Mutating a nanobody against a Lactobacillales glyoxalase

The target is a glyoxalase from Lactobacillales: MKKTEIAIFLTLNGKANEAIEFYQTLFNGDLLFKITNKEFKERMNPTIEIPKEEEAFISHSILMIGNLQLQIADNPVYPSMTFVEGTTMSFSVLTKNIGEAQTLYEDIVAYKDTVILQEPTTNEFADFYAIVKDPYGVIIQLTNEREADPSKKGNQ

The starting nanobody, numbered sequentially along its chain, is: QVQLVESGGGLVQAGGSLRLSCAASGYIRYFIAMGWYRQAPGKERELVAGIKIARGIPYYADSVKGRFTISRDNAKNTVYLQMNSLKPEDTAVYYCAALAVDDEIEDYWGQGTQVTVSS

This is the structural model for those sequences.
């Protein structure tokens, strides 16, 4: 019996193909497919007019990161809403060890337009905690959670 | 095995209406788009209408805009084509098509259903 699942859909404004490569490389993702506006026209809708500069824009894509389905496209999904970057949602990246978290942090902050919101630190739950806004406007929280140990409680 | 099965074709007088349906069966990982194409004798197959799954926005050939409406039953992987104000030039075999992902992006086609519009 099929269960209800949640996927993430990123609507980007011309940067979807770059973002697919970024997340695929960063998280070792498995690209199920991507289809450009030009390819979709040729295969399904020859009636659409596509500006030349938008031919390579992504009509739809699905990138698997483990069991997470990440869908990425360039076209506006909400025509009655203005495109904005926001803070309501973020990726919570839970790593297996501190070395992995440090490597991911360094890889992301090496990109030109990354904004550091919280430098790596410790907190009550994590031996590594950092927050960045990536080049595509996504807030990423990088966390290596502390092993459960009844004798320890964060800074206490 | 993926199959697209059309129904609803037939003979109708000009000005009349028909409703086509296309049900998809079998395993598909993801549907990108579904739609309808038609082919009259001696002519190339042409787009009639389609719908992109992610946005649910329909698109139409100019020759049918305002007369035909495509819709989808999200629960059943089924698309419908409501054809109103039919004209003799709408006479064709109508094919359901899907662009979908199994292992790779694949095109799927139904067997077709005849629509005949008499004067």
């Amino acid at each position: 019996m099929k269960k209800t699942e949640i996927a993430i859909f990123l609507t980007l404004n011309g940067k979807a193909n770059e973002a697919i490569e970024f997340y695929q490389t960063l998280f070792n993702g498995d690209l199920l497919f991507k289809i450009t506006n030009k390819e979709f026209k040729e295969r399904m809708n020859p009636t659409i007019e596509i500006p030349k500069e938008e031919e390579a824009f992504i009509s739809h894509s699905i990138l698997m990161i483990g069991n997470l389905q990440l869908q990425i496209a360039d076209n506006p999904v909400y025509p009655s809403m203005t495109f904005v970057e926001g803070t309501t949602m973020s990726f919570s990246v839970l790593t297996k060890n501190i070395g992995e978290a440090q490597t991911l942090y360094e890889d992301i902050v090496a990109y030109k337009d990354t904004v550091i919101l919280q430098e790596p630190t410790t907190n009550e739950f994590a031996d590594f905690y950092a927050i960045v806004k990536d080049p595509y406007g996504v807030i990423i929280q990088l966390t290596n959670e502390r092993e459960a140990d009844p004798s320890k409680k964060g800074n206490q | 095995q993926v199959q697209l099965v059309e129904s609803g074709g037939g003979l109708v007088q000009a000005g009349g209406s028909l409703r086509l349906s296309c049900a998809a069966s079998g395993y598909i990982r993801y549907f990108i788009a579904m739609g309808w194409y038609r082919q009259a004798p001696g002519k190339e197959r042409e787009l009639v209408a389609g719908i992109k799954i992610a946005r649910g926005i329909p698109y139409y050939a100019d020759s049918v805009k305002g007369r035909f409406t495509i819709s989808r039953d999200n629960a059943k992987n089924t698309v419908y084509l409501q054809m109103n104000s039919l004209k003799p030039e709408d006479t064709a075999v109508y094919y359901c098509a899907a662009l979908a992902v199994d292992d790779e992006i694949e095109d799927y086609w139904g067997q077709g259903t005849q629509v005949t519009v008499s004067s």

All structures and binding effects here come from computation, and none has been measured.

What does A54T do in the binder's CDR2, where alanine only grazes target H60? It is predicted to be neutral, so the starting design remains the template, the best design so far and the basis for the next mutant. Threonine finds no lasting contact, perhaps because it reaches little farther than alanine.

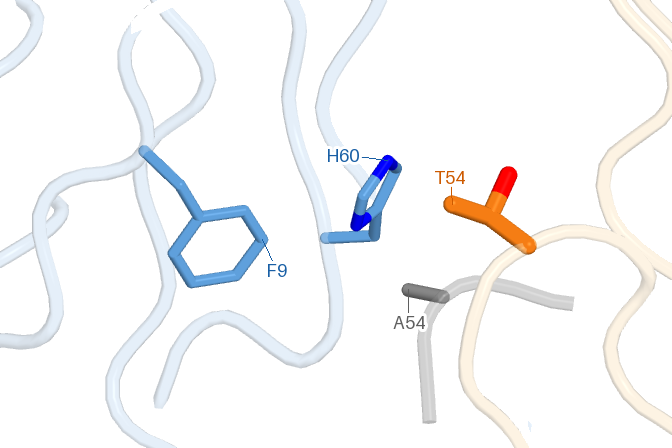
A54T beside target F9 and H60, with the old side chain gray, the new one orange and target residues blue. These views use one predicted model apiece and draw its polar contacts as dashes; only those that persist from model to model count as bonds in the text.

Binder K52, also in CDR2, lies against target F40 and hydrogen-bonds to S59. How does K52W fare? The model rates it harmless, and the template stays. Tryptophan rests on target H60 instead, apparently an even trade.

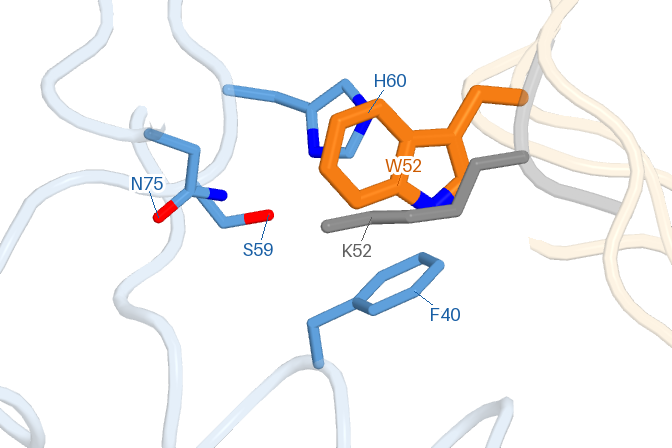
K52W with target F40, S59, H60 and N75.

In CDR1, binder A33 nestles against target F40 and M44. What follows from A33P? This mutant is far less likely to bind, by the model, and is dropped. No reliable pose emerges. Proline restricts the backbone and removes its amide hydrogen, which may distort a closely fitted segment.

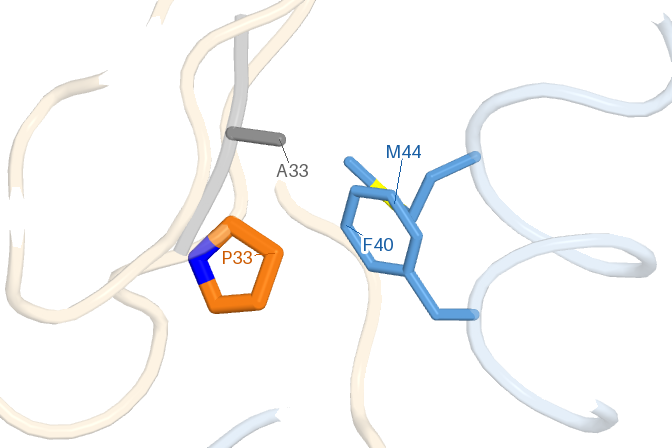
A33P with target F40 and M44.

Its neighbor, binder I32, leans on target F33. What does I32H do? It is predicted to be severely deleterious and is discarded. The model cannot place the binder with confidence; a polar ring plausibly substitutes poorly for a branched hydrocarbon against phenylalanine.

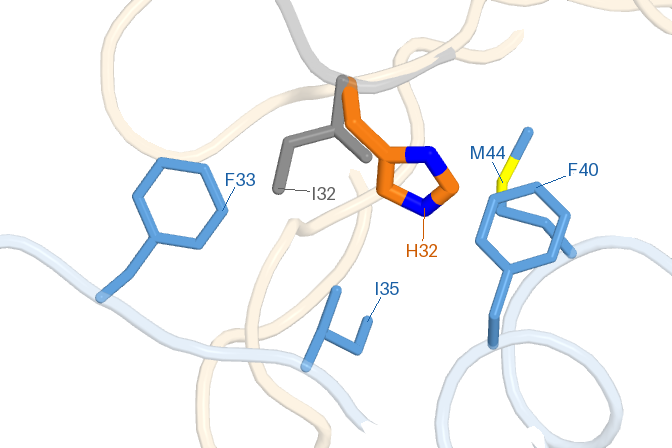
I32H laid onto the template's pose, with target F33, I35, F40 and M44.

What if K52D reverses the charge of the binder lysine that meets target F40 and S59? The mutation is predicted to be beneficial, and this mutant becomes the template. Aspartate touches target F40 and H60 and hydrogen-bonds to H60. Binder R55 gains hydrogen bonds to target H60 and the S59 backbone, while binder Y59 leaves F40. Since tryptophan also reaches H60 without benefit, the gain probably lies in the hydrogen bonds that form around a short acceptor.

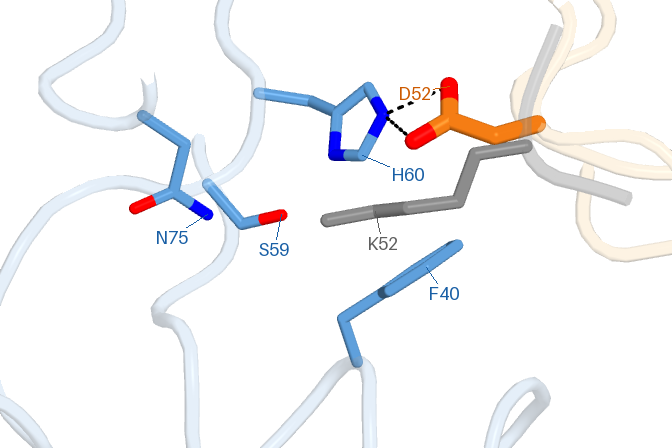
K52D with target F40, S59, H60 and N75.

Binder R55 now bonds to target H60 and the backbones of S59 and N75. In CDR3, A97 skims target M44, and I105 lies on target F33 and R43. How do R55T, A97V and I105F fare together? They are predicted to be harmful, and none is kept. V97 meets target M44 and F105 adds I35, but T55 holds no stable contact, binder D52 loses target F40, and binder L99 loses target R43. The losses may outweigh the added packing, though no single mutation can be blamed.

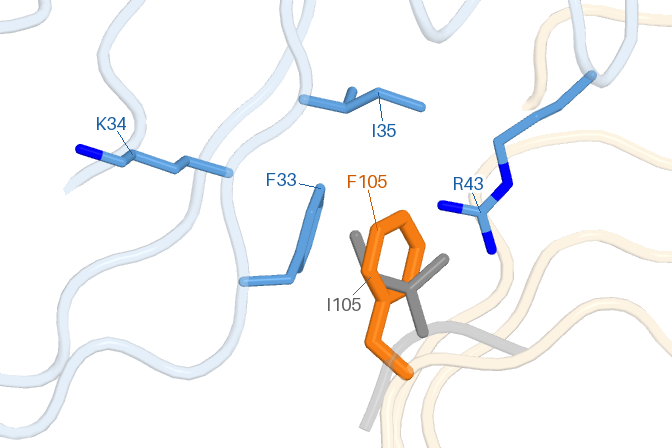
I105F with target F33, K34, I35 and R43.

Binder G35 in CDR1 scarcely reaches target M44. What comes of G35F? By the model, the mutant is less likely to bind, so glycine stays. The ring contacts target F40 and M44, but binder A33 loses M44 and binder D52 loses F40. Binder L47 shifts from target P46 to N45, and binder Y59 picks up target I48. The added bulk seems to displace an existing fit.

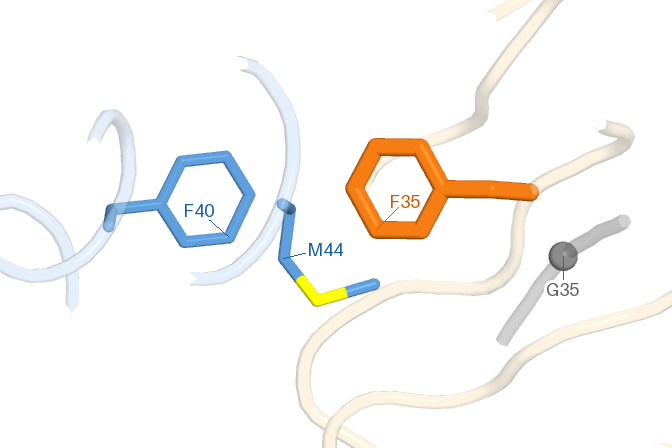
G35F with target F40 and M44.

In this template, binder I32 touches target F33, F40 and H60. What is the effect of I32L? It is predicted to be deleterious and is set aside. Leucine retains F33 and H60 but loses F40, although binder Y37 gains packing against target M44. The two side chains are isomers, so shape appears to matter as well as hydrophobicity.

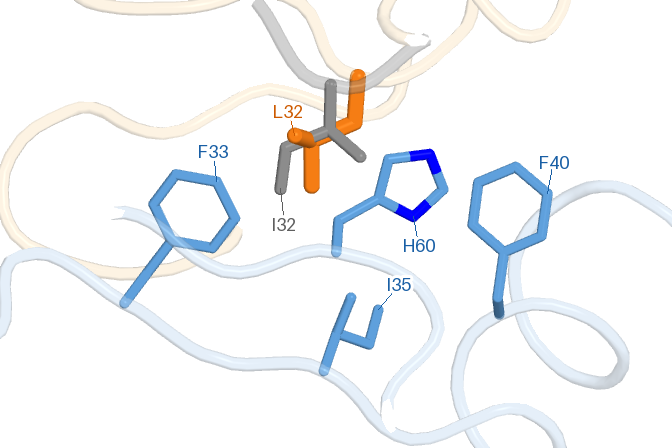
I32L with target F33, I35, F40 and H60.

Binder E106 in CDR3 only brushes target R43. How does E106R compare? The prediction is neutral, leaving the template unchanged. Arginine is just as marginal a contact, which may be why the charge matters little here.

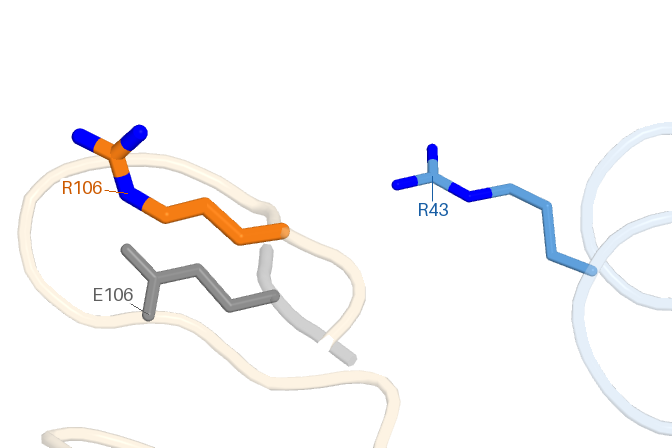
E106R with target R43.

What happens when I105N replaces the binder isoleucine lying on target F33 and R43? It is predicted to be harmless, but brings no gain and is not adopted. Asparagine has no steady partner. Binder L99 trades target R43 for F33, binder V101 gains target L32, and binder I32 loses target F40. Repacking of CDR3 may compensate for the missing isoleucine.

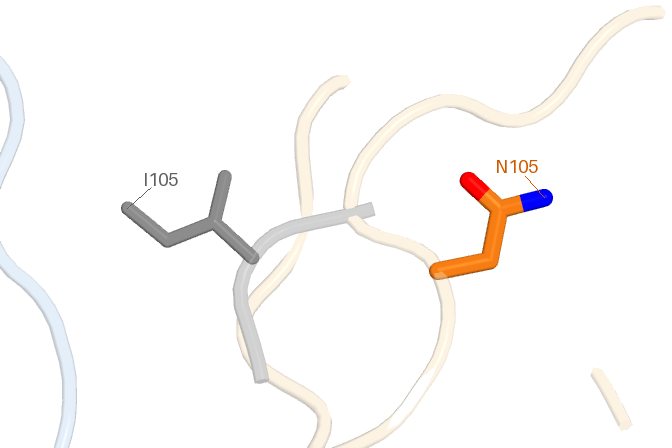
I105N, with the old binder laid onto the new pose.

What about I32S, at the binder position that spans target F33, F40 and H60? The model makes this mutant far less likely to bind, and isoleucine stays. There is no trustworthy pose to inspect. Taken with histidine and leucine, serine suggests that losing hydrophobic character here costs more than altering the branching.

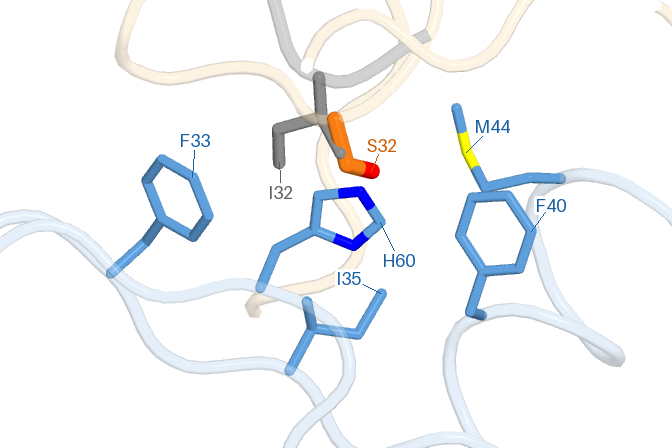
I32S with target F33, I35, F40, M44 and H60.

Binder R29 in CDR1 rests on target L32, binder R55 bonds to target S59, H60 and N75, and binder D107 in CDR3 forms a salt bridge with target R43. What do R29S, R55G and D107N do together? The combination is predicted to be neutral and is not carried forward. S29 and G55 make no lasting contacts, and binder D52 loses target F40, while N107 hydrogen-bonds to the side chain and backbone of R43. Those bonds may offset the losses, or the arginines may contribute little; this mutant cannot tell us which.

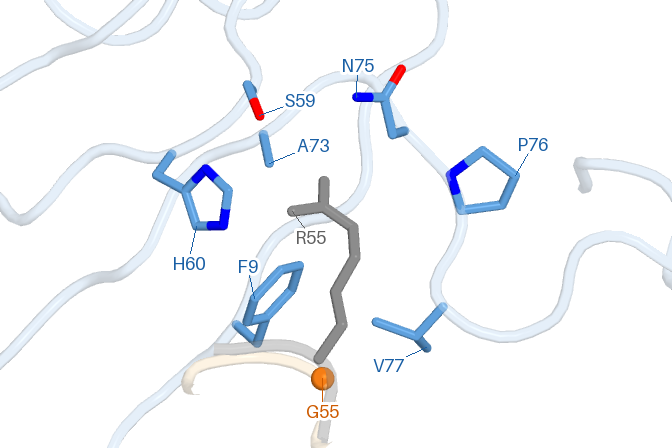
R55G with nearby target residues, including S59, H60 and N75.

Binder Y59 in CDR2 hydrogen-bonds to the target's M44 backbone and lies against N45. How does Y59N turn out? It is predicted to be harmful, so tyrosine is retained. Asparagine touches N45 and hydrogen-bonds to it, but the bond to M44 is gone. The shorter side chain probably cannot span that distance.

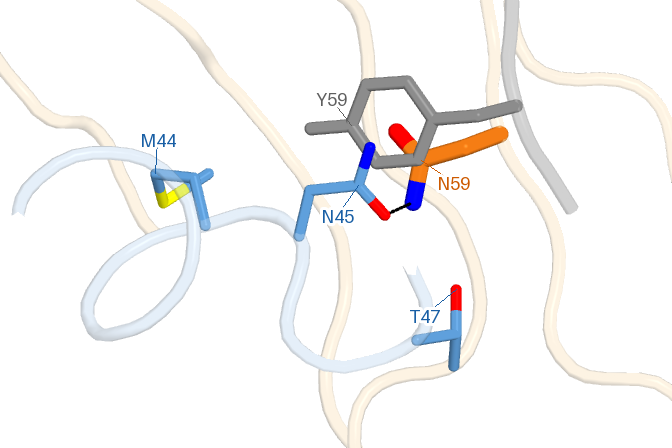
Y59N with target M44, N45 and T47.

Binder M34 in CDR1 hardly meets target M44, binder A54 grazes target H60, and binder D107 pairs with target R43. What results from combining M34V, A54F and D107N? This mutant is more likely to bind, by the model, and becomes the template with all three mutations. V34 remains peripheral, and N107 again bonds to the side chain and backbone of R43. F54 spreads across target F9, F33, H60, S61, I62 and Q71. A ring covering surface that alanine and threonine cannot reach is an appealing explanation, but no mutant isolates its contribution.

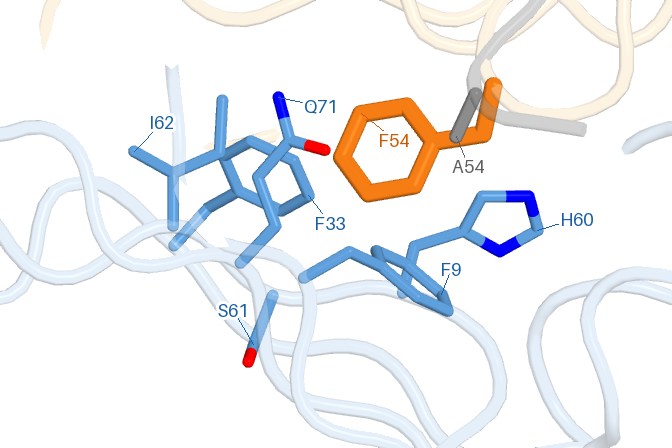
A54F with target F9, F33, H60, S61, I62 and Q71.

In the new template, binder R55 makes only glancing contact with target S59 and H60. What does R55Y do? It is predicted to be helpful and joins the template. Tyrosine lies against target F9, H60 and V77 and hydrogen-bonds to the S59 backbone. Binder R29 gains a salt bridge to target D30 and contact with L32, and binder Y30 gains target F33, while binder D52 loses target F40. Tyrosine likely suits this partly nonpolar patch by offering both a ring and a hydrogen bond.

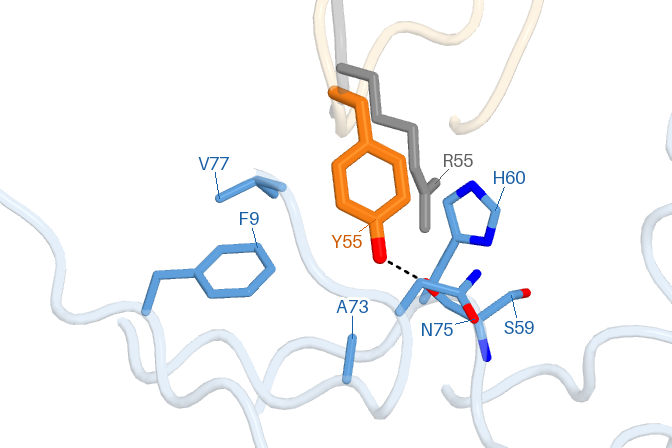
R55Y with target F9, S59, H60, A73, N75 and V77.

Binder I105 now rests on target F33 and I35, and its backbone hydrogen-bonds to target R43. How does I105E fare? It is predicted to be deleterious, and the template stands. Glutamate only skims R43 and forms no salt bridge. Binder I32 loses target F40, while binder Y59 gains packing on target M44. Asparagine is tolerated here, so a charge beside nonpolar residues may be the difficulty, although the two mutants come from different templates.

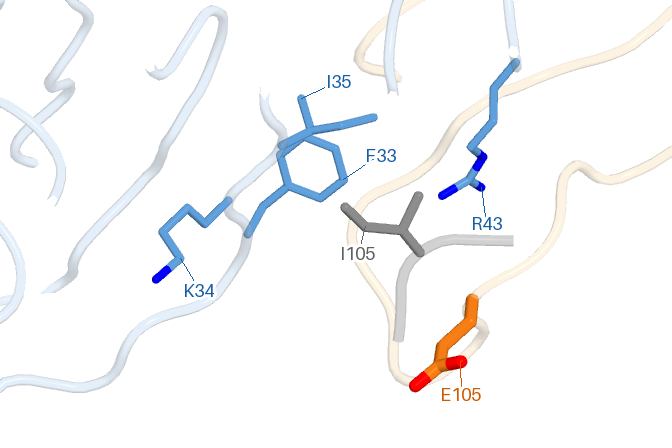
I105E with target F33, K34, I35 and R43.

The best design carries M34V, K52D, A54F, R55Y and D107N. By the model, it is far more likely to bind than the starting nanobody, and its interface is predicted with confidence: QVQLVESGGGLVQAGGSLRLSCAASGYIRYFIAVGWYRQAPGKERELVAGIDIFYGIPYYADSVKGRFTISRDNAKNTVYLQMNSLKPEDTAVYYCAALAVDDEIENYWGQGTQVTVSS

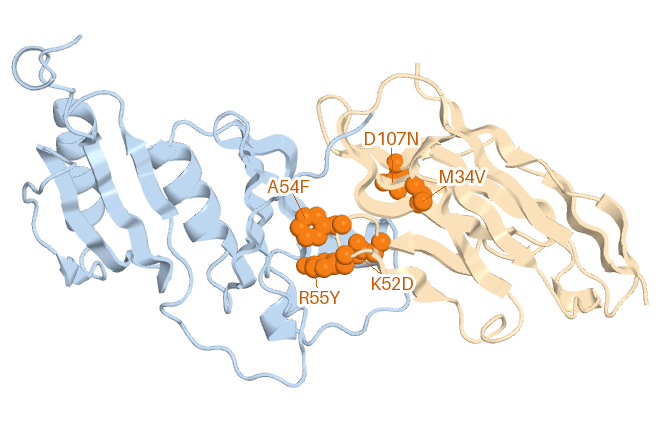
The final complex, with the target pale blue, the binder pale orange and side chains that differ from the start as orange spheres.

Against this target, the predictions favor a close nonpolar fit over F33, F40 and M44. The binder supplies it with isoleucine at 32 and alanine at 33, supported by Y30, L99 and V101. Around target H60 and F9, they favor a short hydrogen-bond acceptor at binder 52 and tyrosine at 55. Phenylalanine at binder 54 covers the same region, and asparagine at 107 engages target R43, though both are tested only in combinations. Binder Y59 and framework Y37 hydrogen-bond to the target's M44 backbone, and position 59 appears to need tyrosine's reach.

The predictions disfavor polar residues or even leucine at binder 32, proline at 33, a bulky ring at 35 and glutamate at 105. New contacts appear most useful when they extend the interface while preserving the fit of binder I32 and A33.